Designing a nanobody against a Streptomyces ArsC/Spx/MgsR family protein

Target sequence: MEIWINPACSKCRSALTLLDAEGADYTVRRYLEDVPSEDEIREVLGRLGLEPWDITRTSDALAKETGVRDLPREETDGARARWIAHLAAHPKLIQRPIITAEDGTAVVARSEEAVRDALLRSGGAGRE

Starting nanobody, numbered sequentially along the chain: EVQLVESGGGLVQAGGSLRLSCVASGITIEKSRLAWYRQPPGNERDWVATIRPKTANYADSVKGRFTVSRDNAKNTLYLQMNSLEPEDTATYYCWDHHHKIWGQGTLVTVSS

Modelled complex:
């Protein structure tokens, strides 16, 4: 289990507290220090089953400053590539935390339910 | 109940082609967000491709060689694999993002 963390984010701290309380084994990626490549962002989006605009913090002041809201939101390779390049250049705009479970799927873990869901997919197969 | 059943795996020579199938029940594949994953022997499960109603995304390692498609009449998702390499050897799984359901997997072995 890998978790992308901004230590200043309360949702990130809450996710780690829950994982620690459950005795989970995880690795931390401090994505603002160890910035994900465009390929890593593309892969995590595939594991999330989401588009790059779905994980972009568009209400942040940096979103206005960098113009990310003006990028096209078309479901095309070109539009995705431009958004992904923008997130790699401005990683603060990436929504967090992101957990990649042991089964290879990922979730944006901003609720207790989402964190527990990732735990379930890390502790066993085929549970419903 | 949602079920996903993969098939079409087997032994193939390097440079060959293979088409995998994922038959779905309990969901309508036309409107679903589905994915192919693969698990090489002794390794973690890797993302291969995701398909949505209008578009698909691929892992860099398979882009240009693999294509996802669907047949809505048969409620079946396909993975067309071309120019296969030994590193493509894995058990391939179908995944439903909404119901969080895995198929049982189908083994692909690519010999050199």
């Amino acid at each position: 289990m890998e978790i992308w963390i901004n230590p200043a984010c309360s949702k990130c701290r809450s996710a780690l507290t829950l994982l620690d309380a459950e005795g989970a084994d995880y690795t931390v990626r401090r994505y603002l220090e160890d910035v994900p490549s465009e390929d890593e962002i593309r892969e995590v989006l595939g594991r999330l089953g989401l588009e790059p605009w779905d994980i972009t913090r568009t209400s942040d002041a940096l979103a206005k400053e960098t113009g990310v809201r003006d990028l096209p939101r078309e479901e095309t390779d070109g539009a995705r590539a431009r958004w992904i390049a923008h997130l790699a250049a401005h990683p603060k705009l990436i929504q967090r935390p992101i957990i990649t479970a042991e089964d290879g799927t990922a979730v944006v873990a901003r609720s207790e339910e989402a964190v527990r869901d990732a735990l379930l997919r890390s502790g066993g197969a085929g549970r419903e | 109940e949602v079920q996903l059943v993969e098939s079409g795996g087997g032994l193939v020579q390097a440079g060959g082609s293979l088409r995998l199938s994922c038959v779905a029940s309990g969901i309508t594949i036309e409107k679903s967000r589905l994915a192919w994953y693969r698990q090489p022997p002794g390794n973690e499960r890797d993302w291969v491709a995701t398909i949505r109603p209008k578009t698909a995304n691929y892992a860099d390692s398979v882009k240009g060689r693999f294509t996802v498609s669907r047949d809505n009449a048969k409620n079946t998702l396909y993975l067309q694999m071309n120019s296969l390499e030994p590193e493509d050897t894995a058990t391939y799984y179908c995944w439903d993002h909404h119901h969080k359901i895995w198929g049982q997997g189908t083994l692909v072995t690519v010999s050199s």

All structures here are models, and the effects on binding are computed estimates that no experiment has tested.

1. Each design is compared with the best so far, called the reference, which at first is the starting nanobody. K100L replaces a CDR3 lysine that forms a salt bridge with target D117 and lies near the positive target R121. Is this bad news for binding? Yes, predicted binding suffers badly. Leucine only grazes those two helix residues. Losing the salt bridge probably costs more than is gained by easing the repulsion from R121.

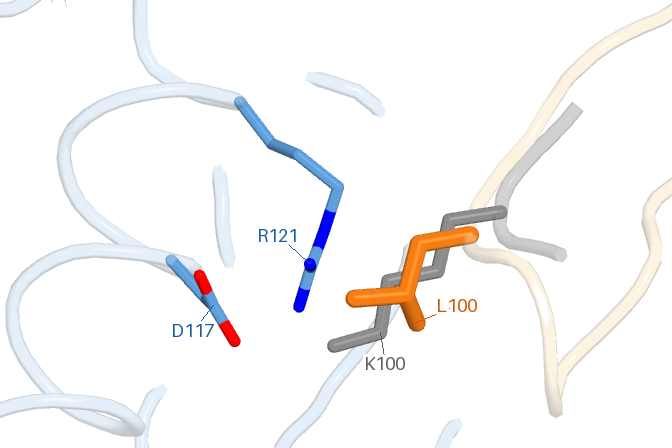
K100L beside target D117 and R121, with the old side chain in gray, the new one in orange and target residues in blue. Throughout, dashed lines are the polar contacts of just the one model drawn; the text goes by what most predictions agree on, which may be fewer bonds.

2. T55L and A56G come together in CDR2. Binder T55 rests against target E75 and R80 and hydrogen-bonds to R80, while binder A56 only brushes target D77 and R80. Does the pair do anything to binding? Yes, it is predicted to weaken it greatly. The model finds no reliable bound position. The lost hydroxyl or a more flexible loop could be responsible, but the two cannot be separated.

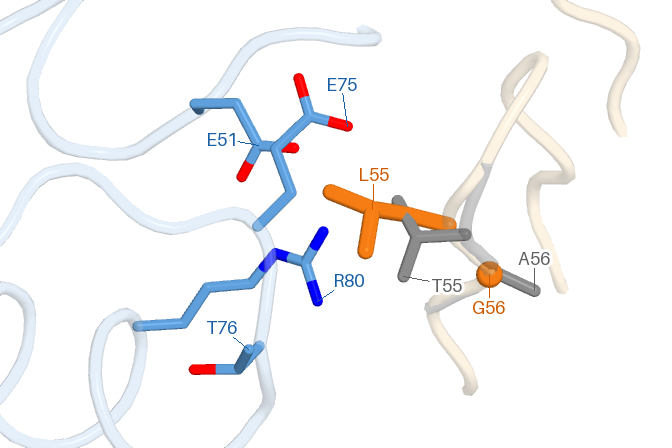
T55L and A56G, laid onto the reference pose, near target E51, E75, T76 and R80.

3. R33G removes a CDR1 arginine that lies against target G49 and hydrogen-bonds to its backbone. With it, T55V replaces the threonine bonded to target R80. Do they improve the fit to the target? No, modelled binding worsens. Glycine makes no lasting contact, and valine still touches target E75 and R80 but has no hydroxyl to offer. Each replacement loses a hydrogen bond, so either may contribute.

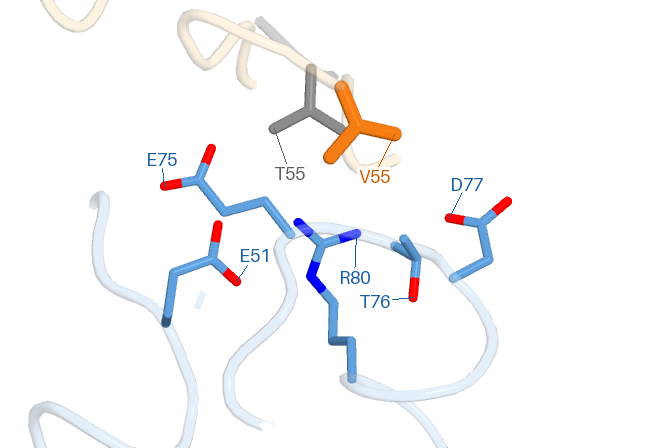
T55V with target E51, E75, T76, D77 and R80.

4. Y58D changes a CDR2 tyrosine that scarcely reaches target R42. Does the nanobody now bind more or less tightly? Apparently neither, as predicted binding looks about the same. Binder D58 hydrogen-bonds to R42 through its backbone and forms no salt bridge, which suggests the side chain matters little here. The starting nanobody remains the reference.

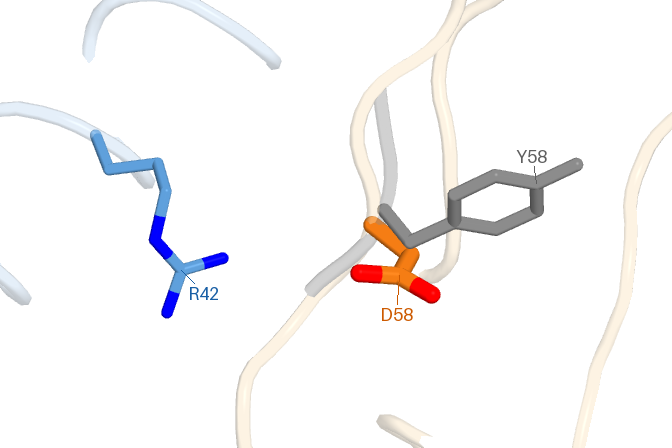
Y58D next to target R42.

5. R52N shortens a well-connected CDR2 residue. The arginine hydrogen-bonds to the backbone of target G49 and L50 and forms a salt bridge with target E51, though it also sits near the positive target R80. Is giving it up bad news? No, predicted binding rises sharply, and this design becomes the reference. Asparagine makes a hydrogen bond to E51, while binder T50 settles against target G46 and binder K54 against target E75. A short, neutral side chain plausibly relieves the repulsion from R80 and lets the loop seat better.

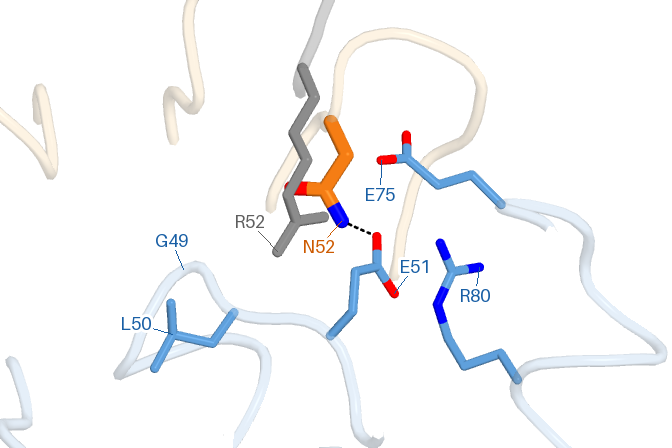
R52N among target G49, L50, E51, E75 and R80.

6. H97F replaces a CDR3 histidine that, in the new reference, hydrogen-bonds to the backbone of target G46 and G49 and leans on target L48 and G49. Does it affect binding at all? Not really, the prediction is about neutral, and H97 stays. Phenylalanine loses the hydrogen bonds but lies against target R47, L48 and G49. The added packing of a fairly similar ring may make up for them.

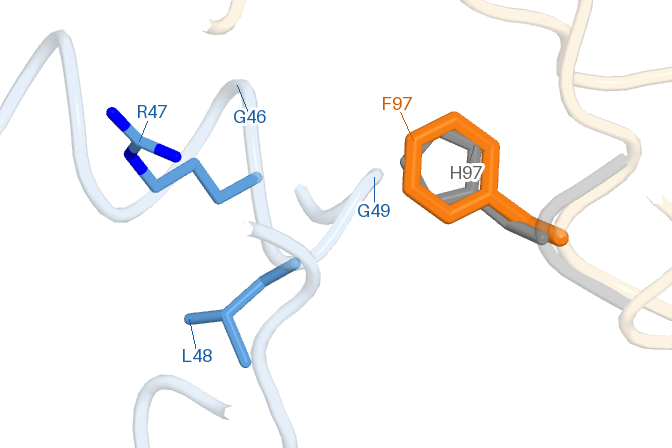
H97F against target G46, R47, L48 and G49.

7. N52D and P53I alter neighbors in CDR2, where binder N52 hydrogen-bonds to target E51 and binder P53 lightly touches target E75. Do they make the surfaces more complementary? No, computed binding becomes much worse. Aspartate puts a negative charge near both glutamates, isoleucine finds no stable contact, and binder T50 loses its hold on target G46. Repulsion is a likely cause, though P53I may share the blame.

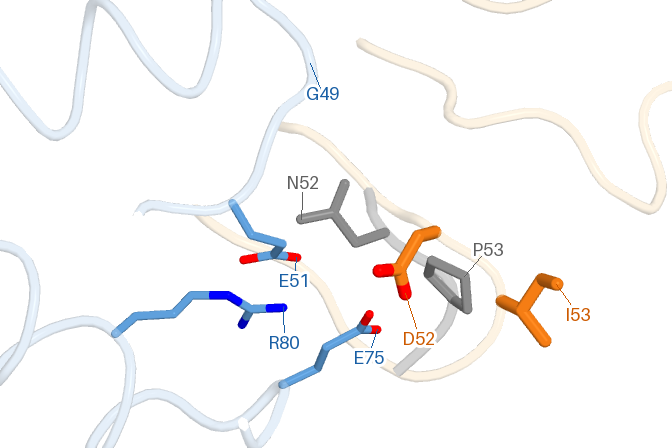
N52D and P53I with target G49, E51, E75 and R80.

8. N57Y enlarges a CDR2 asparagine that touches target R42 and hydrogen-bonds to its backbone. Is binding tighter or looser afterward? Looser, the model suggests, so the reference keeps N57. Tyrosine gives up R42 but lies against target L45, G46 and R80 and hydrogen-bonds to target E51 and R80. These contacts look favorable and do not explain the decline.

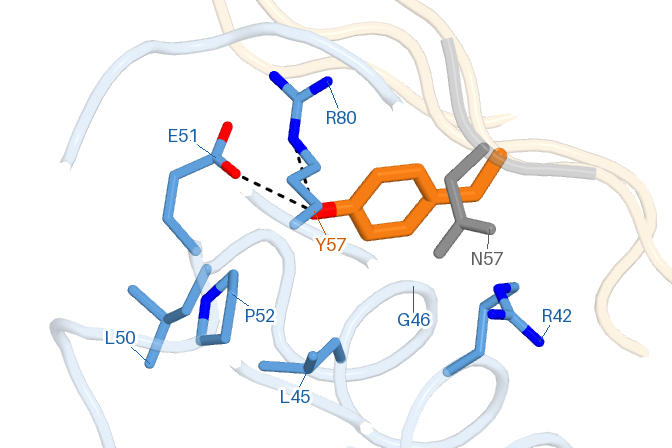
N57Y amid target R42, L45, G46, L50, E51, P52 and R80.

9. K100Y replaces the CDR3 lysine, which in this reference lies against target D117 and R121 and keeps its salt bridge to D117. Does that spell trouble for binding? Yes, the predicted loss is large. Tyrosine still touches D117 but cannot pair with its charge. Together with K100L, this suggests that a positive side chain is worth more here than hydrophobic or aromatic bulk.

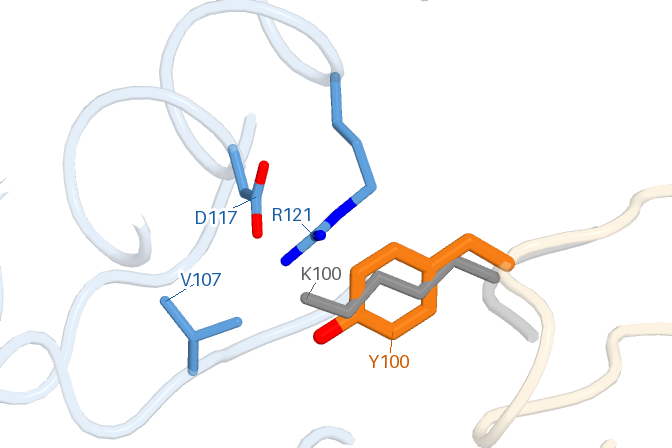
K100Y near target V107, D117 and R121.

10. P53T replaces the CDR2 proline that only skims target E75. Does this make any difference to binding? Yes, it is predicted to strengthen it, and the design becomes the reference, carrying R52N and P53T. Threonine hydrogen-bonds to E75 through both backbone and side chain, and binder T55 gains hydrogen bonds to target E75 and R80. Proline has neither a backbone NH nor a hydroxyl, so supplying these donors probably helps CDR2 engage the acidic loop residue.

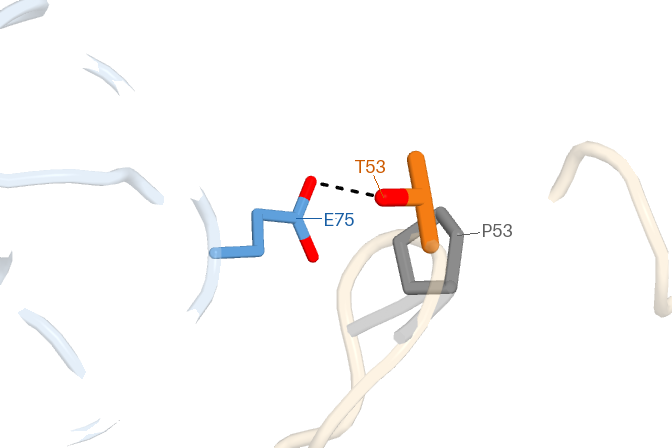
P53T beside target E75.

11. T50I changes a CDR2 threonine that sits on target G46, in a helix, and hydrogen-bonds to its backbone. Does it give a better match at the interface? No, modelled binding falls steeply. Isoleucine touches target G49 instead, and binder T55 and N57 each lose a hydrogen bond. Glycine leaves the target's backbone exposed, which seems to suit a small hydroxyl-bearing residue better than a larger, nonpolar one.

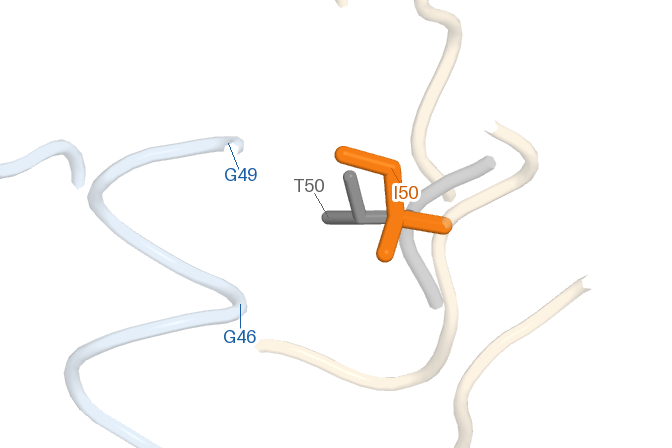
T50I with target G46 and G49.

12. H97W enlarges the CDR3 histidine, which now hydrogen-bonds to the backbone of target G46, R47 and G49. Does the nanobody hold on more or less firmly? Much less firmly, according to the prediction. Tryptophan still lies against target L48 and G49 but trades those bonds for one to the L48 backbone, and binder T50, T53 and T55 lose contacts. Since phenylalanine was tolerated, the double ring may simply be too large, shifting the nanobody.

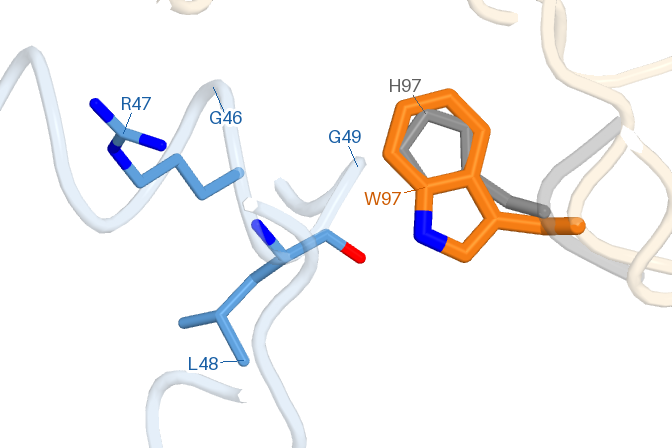
H97W against target G46, R47, L48 and G49.

13. R33E reverses the charge of the CDR1 arginine that hydrogen-bonds to the backbone of target G49, and A56W enlarges a CDR2 alanine in slight contact with target R80. Is the combination bad news? Yes, binding is expected to suffer greatly. No dependable pose emerges. Glutamate cannot donate the arginine's hydrogen bond and tryptophan may crowd the interface, but this design cannot tell those effects apart.

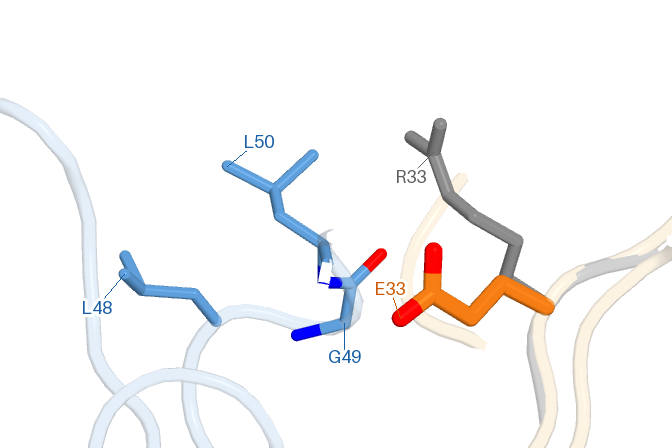
R33E, laid onto the reference pose, near target L48, G49 and L50.

14. R33D changes the same arginine alone, at its contact with the backbone of target G49. Does this single replacement matter? Yes, it greatly weakens predicted binding. Again the model cannot place the nanobody with confidence, so an acid here is enough to upset the complex. A likely reason is that backbone carbonyl oxygens favor a positive donor and repel a carboxylate.

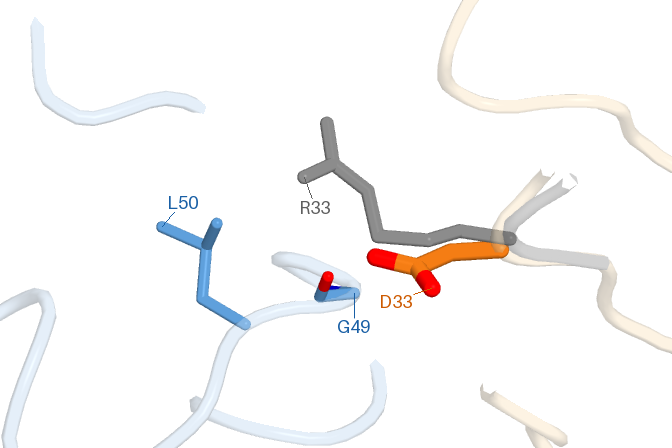
R33D near target G49 and L50.

15. T50H and N52L replace the CDR2 residues that hydrogen-bond to the target G46 backbone and to target E51, respectively. Does complementarity improve? No, computed binding is far poorer. Histidine touches G46 and leucine touches target G49 and E51, but neither keeps its hydrogen bond, and binder T53 loses its backbone bond to target E75. Packing appears a poor substitute for these polar contacts, although neither replacement is isolated.

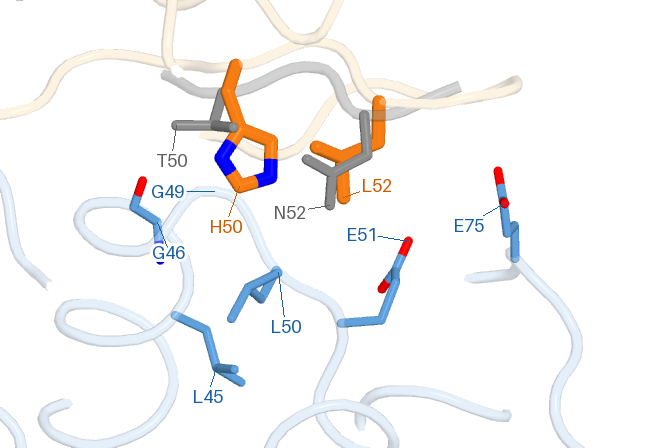
T50H and N52L among target L45, G46, G49, L50, E51 and E75.

16. H97S shrinks the CDR3 histidine that leans on target L48 and G49 and hydrogen-bonds to the nearby target backbone. Is binding stronger or weaker for it? Far weaker, the model indicates. No trustworthy bound arrangement is found. Serine is polar but probably too short to fill the space. Taken with phenylalanine and tryptophan, it points to a preference for a single ring.

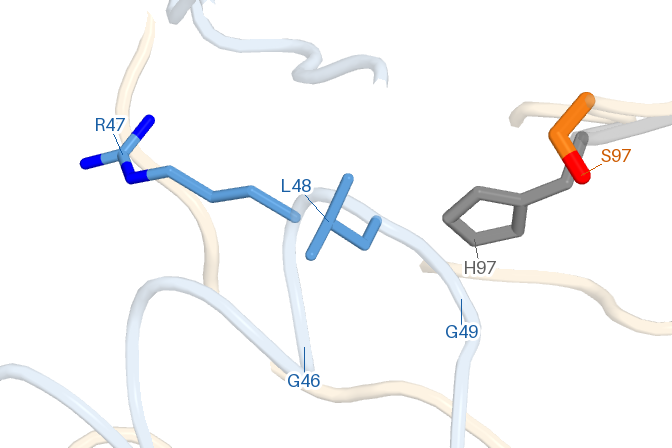
H97S, laid onto the reference pose, with target G46, R47, L48 and G49.

17. T50E replaces the CDR2 threonine that rests on target G46 and bonds to its backbone. Is that bad for binding? Yes, predicted binding drops heavily. The model gives no convincing pose. Glutamate would probably push a charge against the target's backbone, and like isoleucine and histidine it is larger than threonine and lacks its hydroxyl.

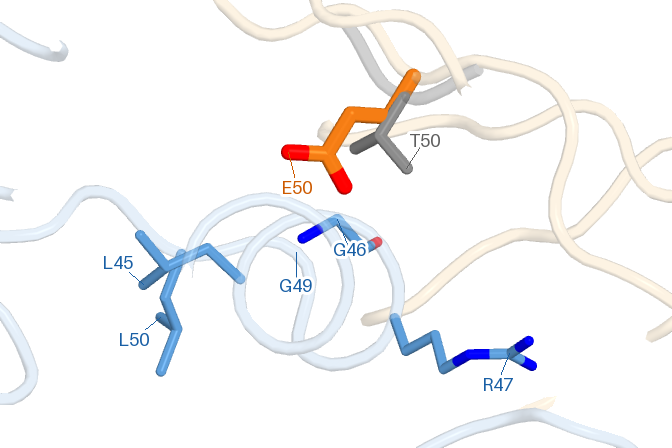
T50E, laid onto the reference pose, near target L45, G46, R47, G49 and L50.

18. R33K and N57Y replace the CDR1 arginine bonded to the target G49 backbone and the CDR2 asparagine bonded to the target R42 backbone. Do they change binding? Yes, they are predicted to strengthen it, and both are kept. Lysine retains the positive charge but only brushes target G49 and L50. Tyrosine nestles against target R42, L45, G46 and R80 and hydrogen-bonds to the backbone of target L45, G46 and L50. N57Y alone was unfavorable before P53T arrived, so the gain could reflect R33K, the altered CDR2 or both.

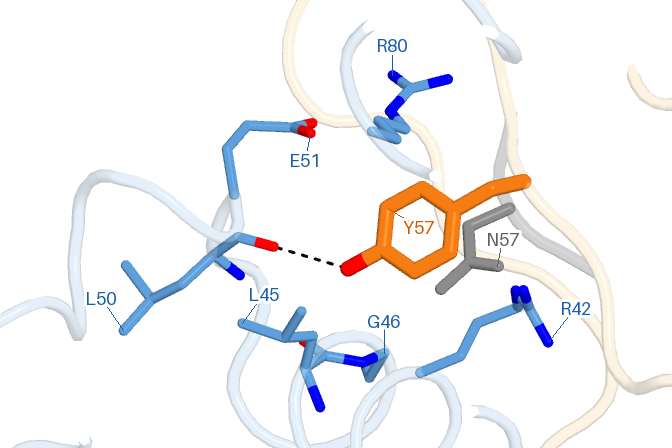
N57Y among target R42, L45, G46, L50, E51 and R80.

The best design overall carries R33K, R52N, P53T and N57Y. Its interface is modelled with confidence, and it is predicted to bind far better than the starting nanobody.

Final sequence: EVQLVESGGGLVQAGGSLRLSCVASGITIEKSKLAWYRQPPGNERDWVATINTKTAYYADSVKGRFTVSRDNAKNTLYLQMNSLEPEDTATYYCWDHHHKIWGQGTLVTVSS

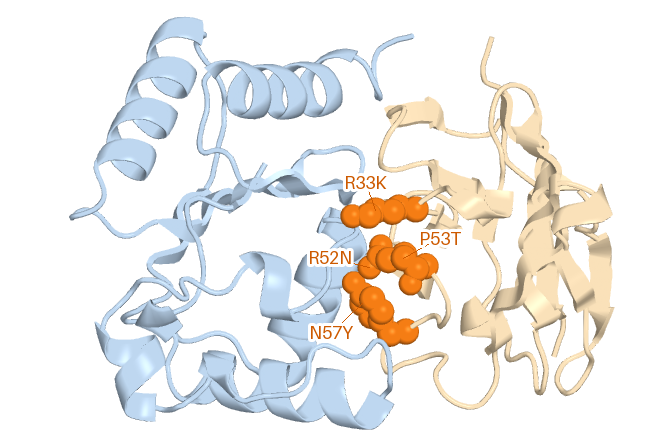
The whole final complex, with the target in pale blue, the binder in pale orange and side chains that differ from the start as orange spheres.

The predictions favor a binder that grips the exposed backbone from target L45 to L50 and reaches target E51, E75 and R80 with neutral polar groups. On the binder, that means a small hydroxyl at 50, a short amide at 52, threonines at 53 and 55, and a single ring at 97. They also favor positive side chains at 33, facing target G49, and at 100, near target D117, although the final model does not retain that salt bridge. Tyrosine at 57 is favored only in the company of K33 and T53. Binder Y37, W47, W95 and W102 supply aromatic packing, but none was varied.

The same predictions argue against acids at binder 33 and 50, and probably 52, against arginine at 52 near target R80, and against uncharged residues at 100. They also disfavor extra bulk at 50 and side chains much larger or smaller than histidine at 97.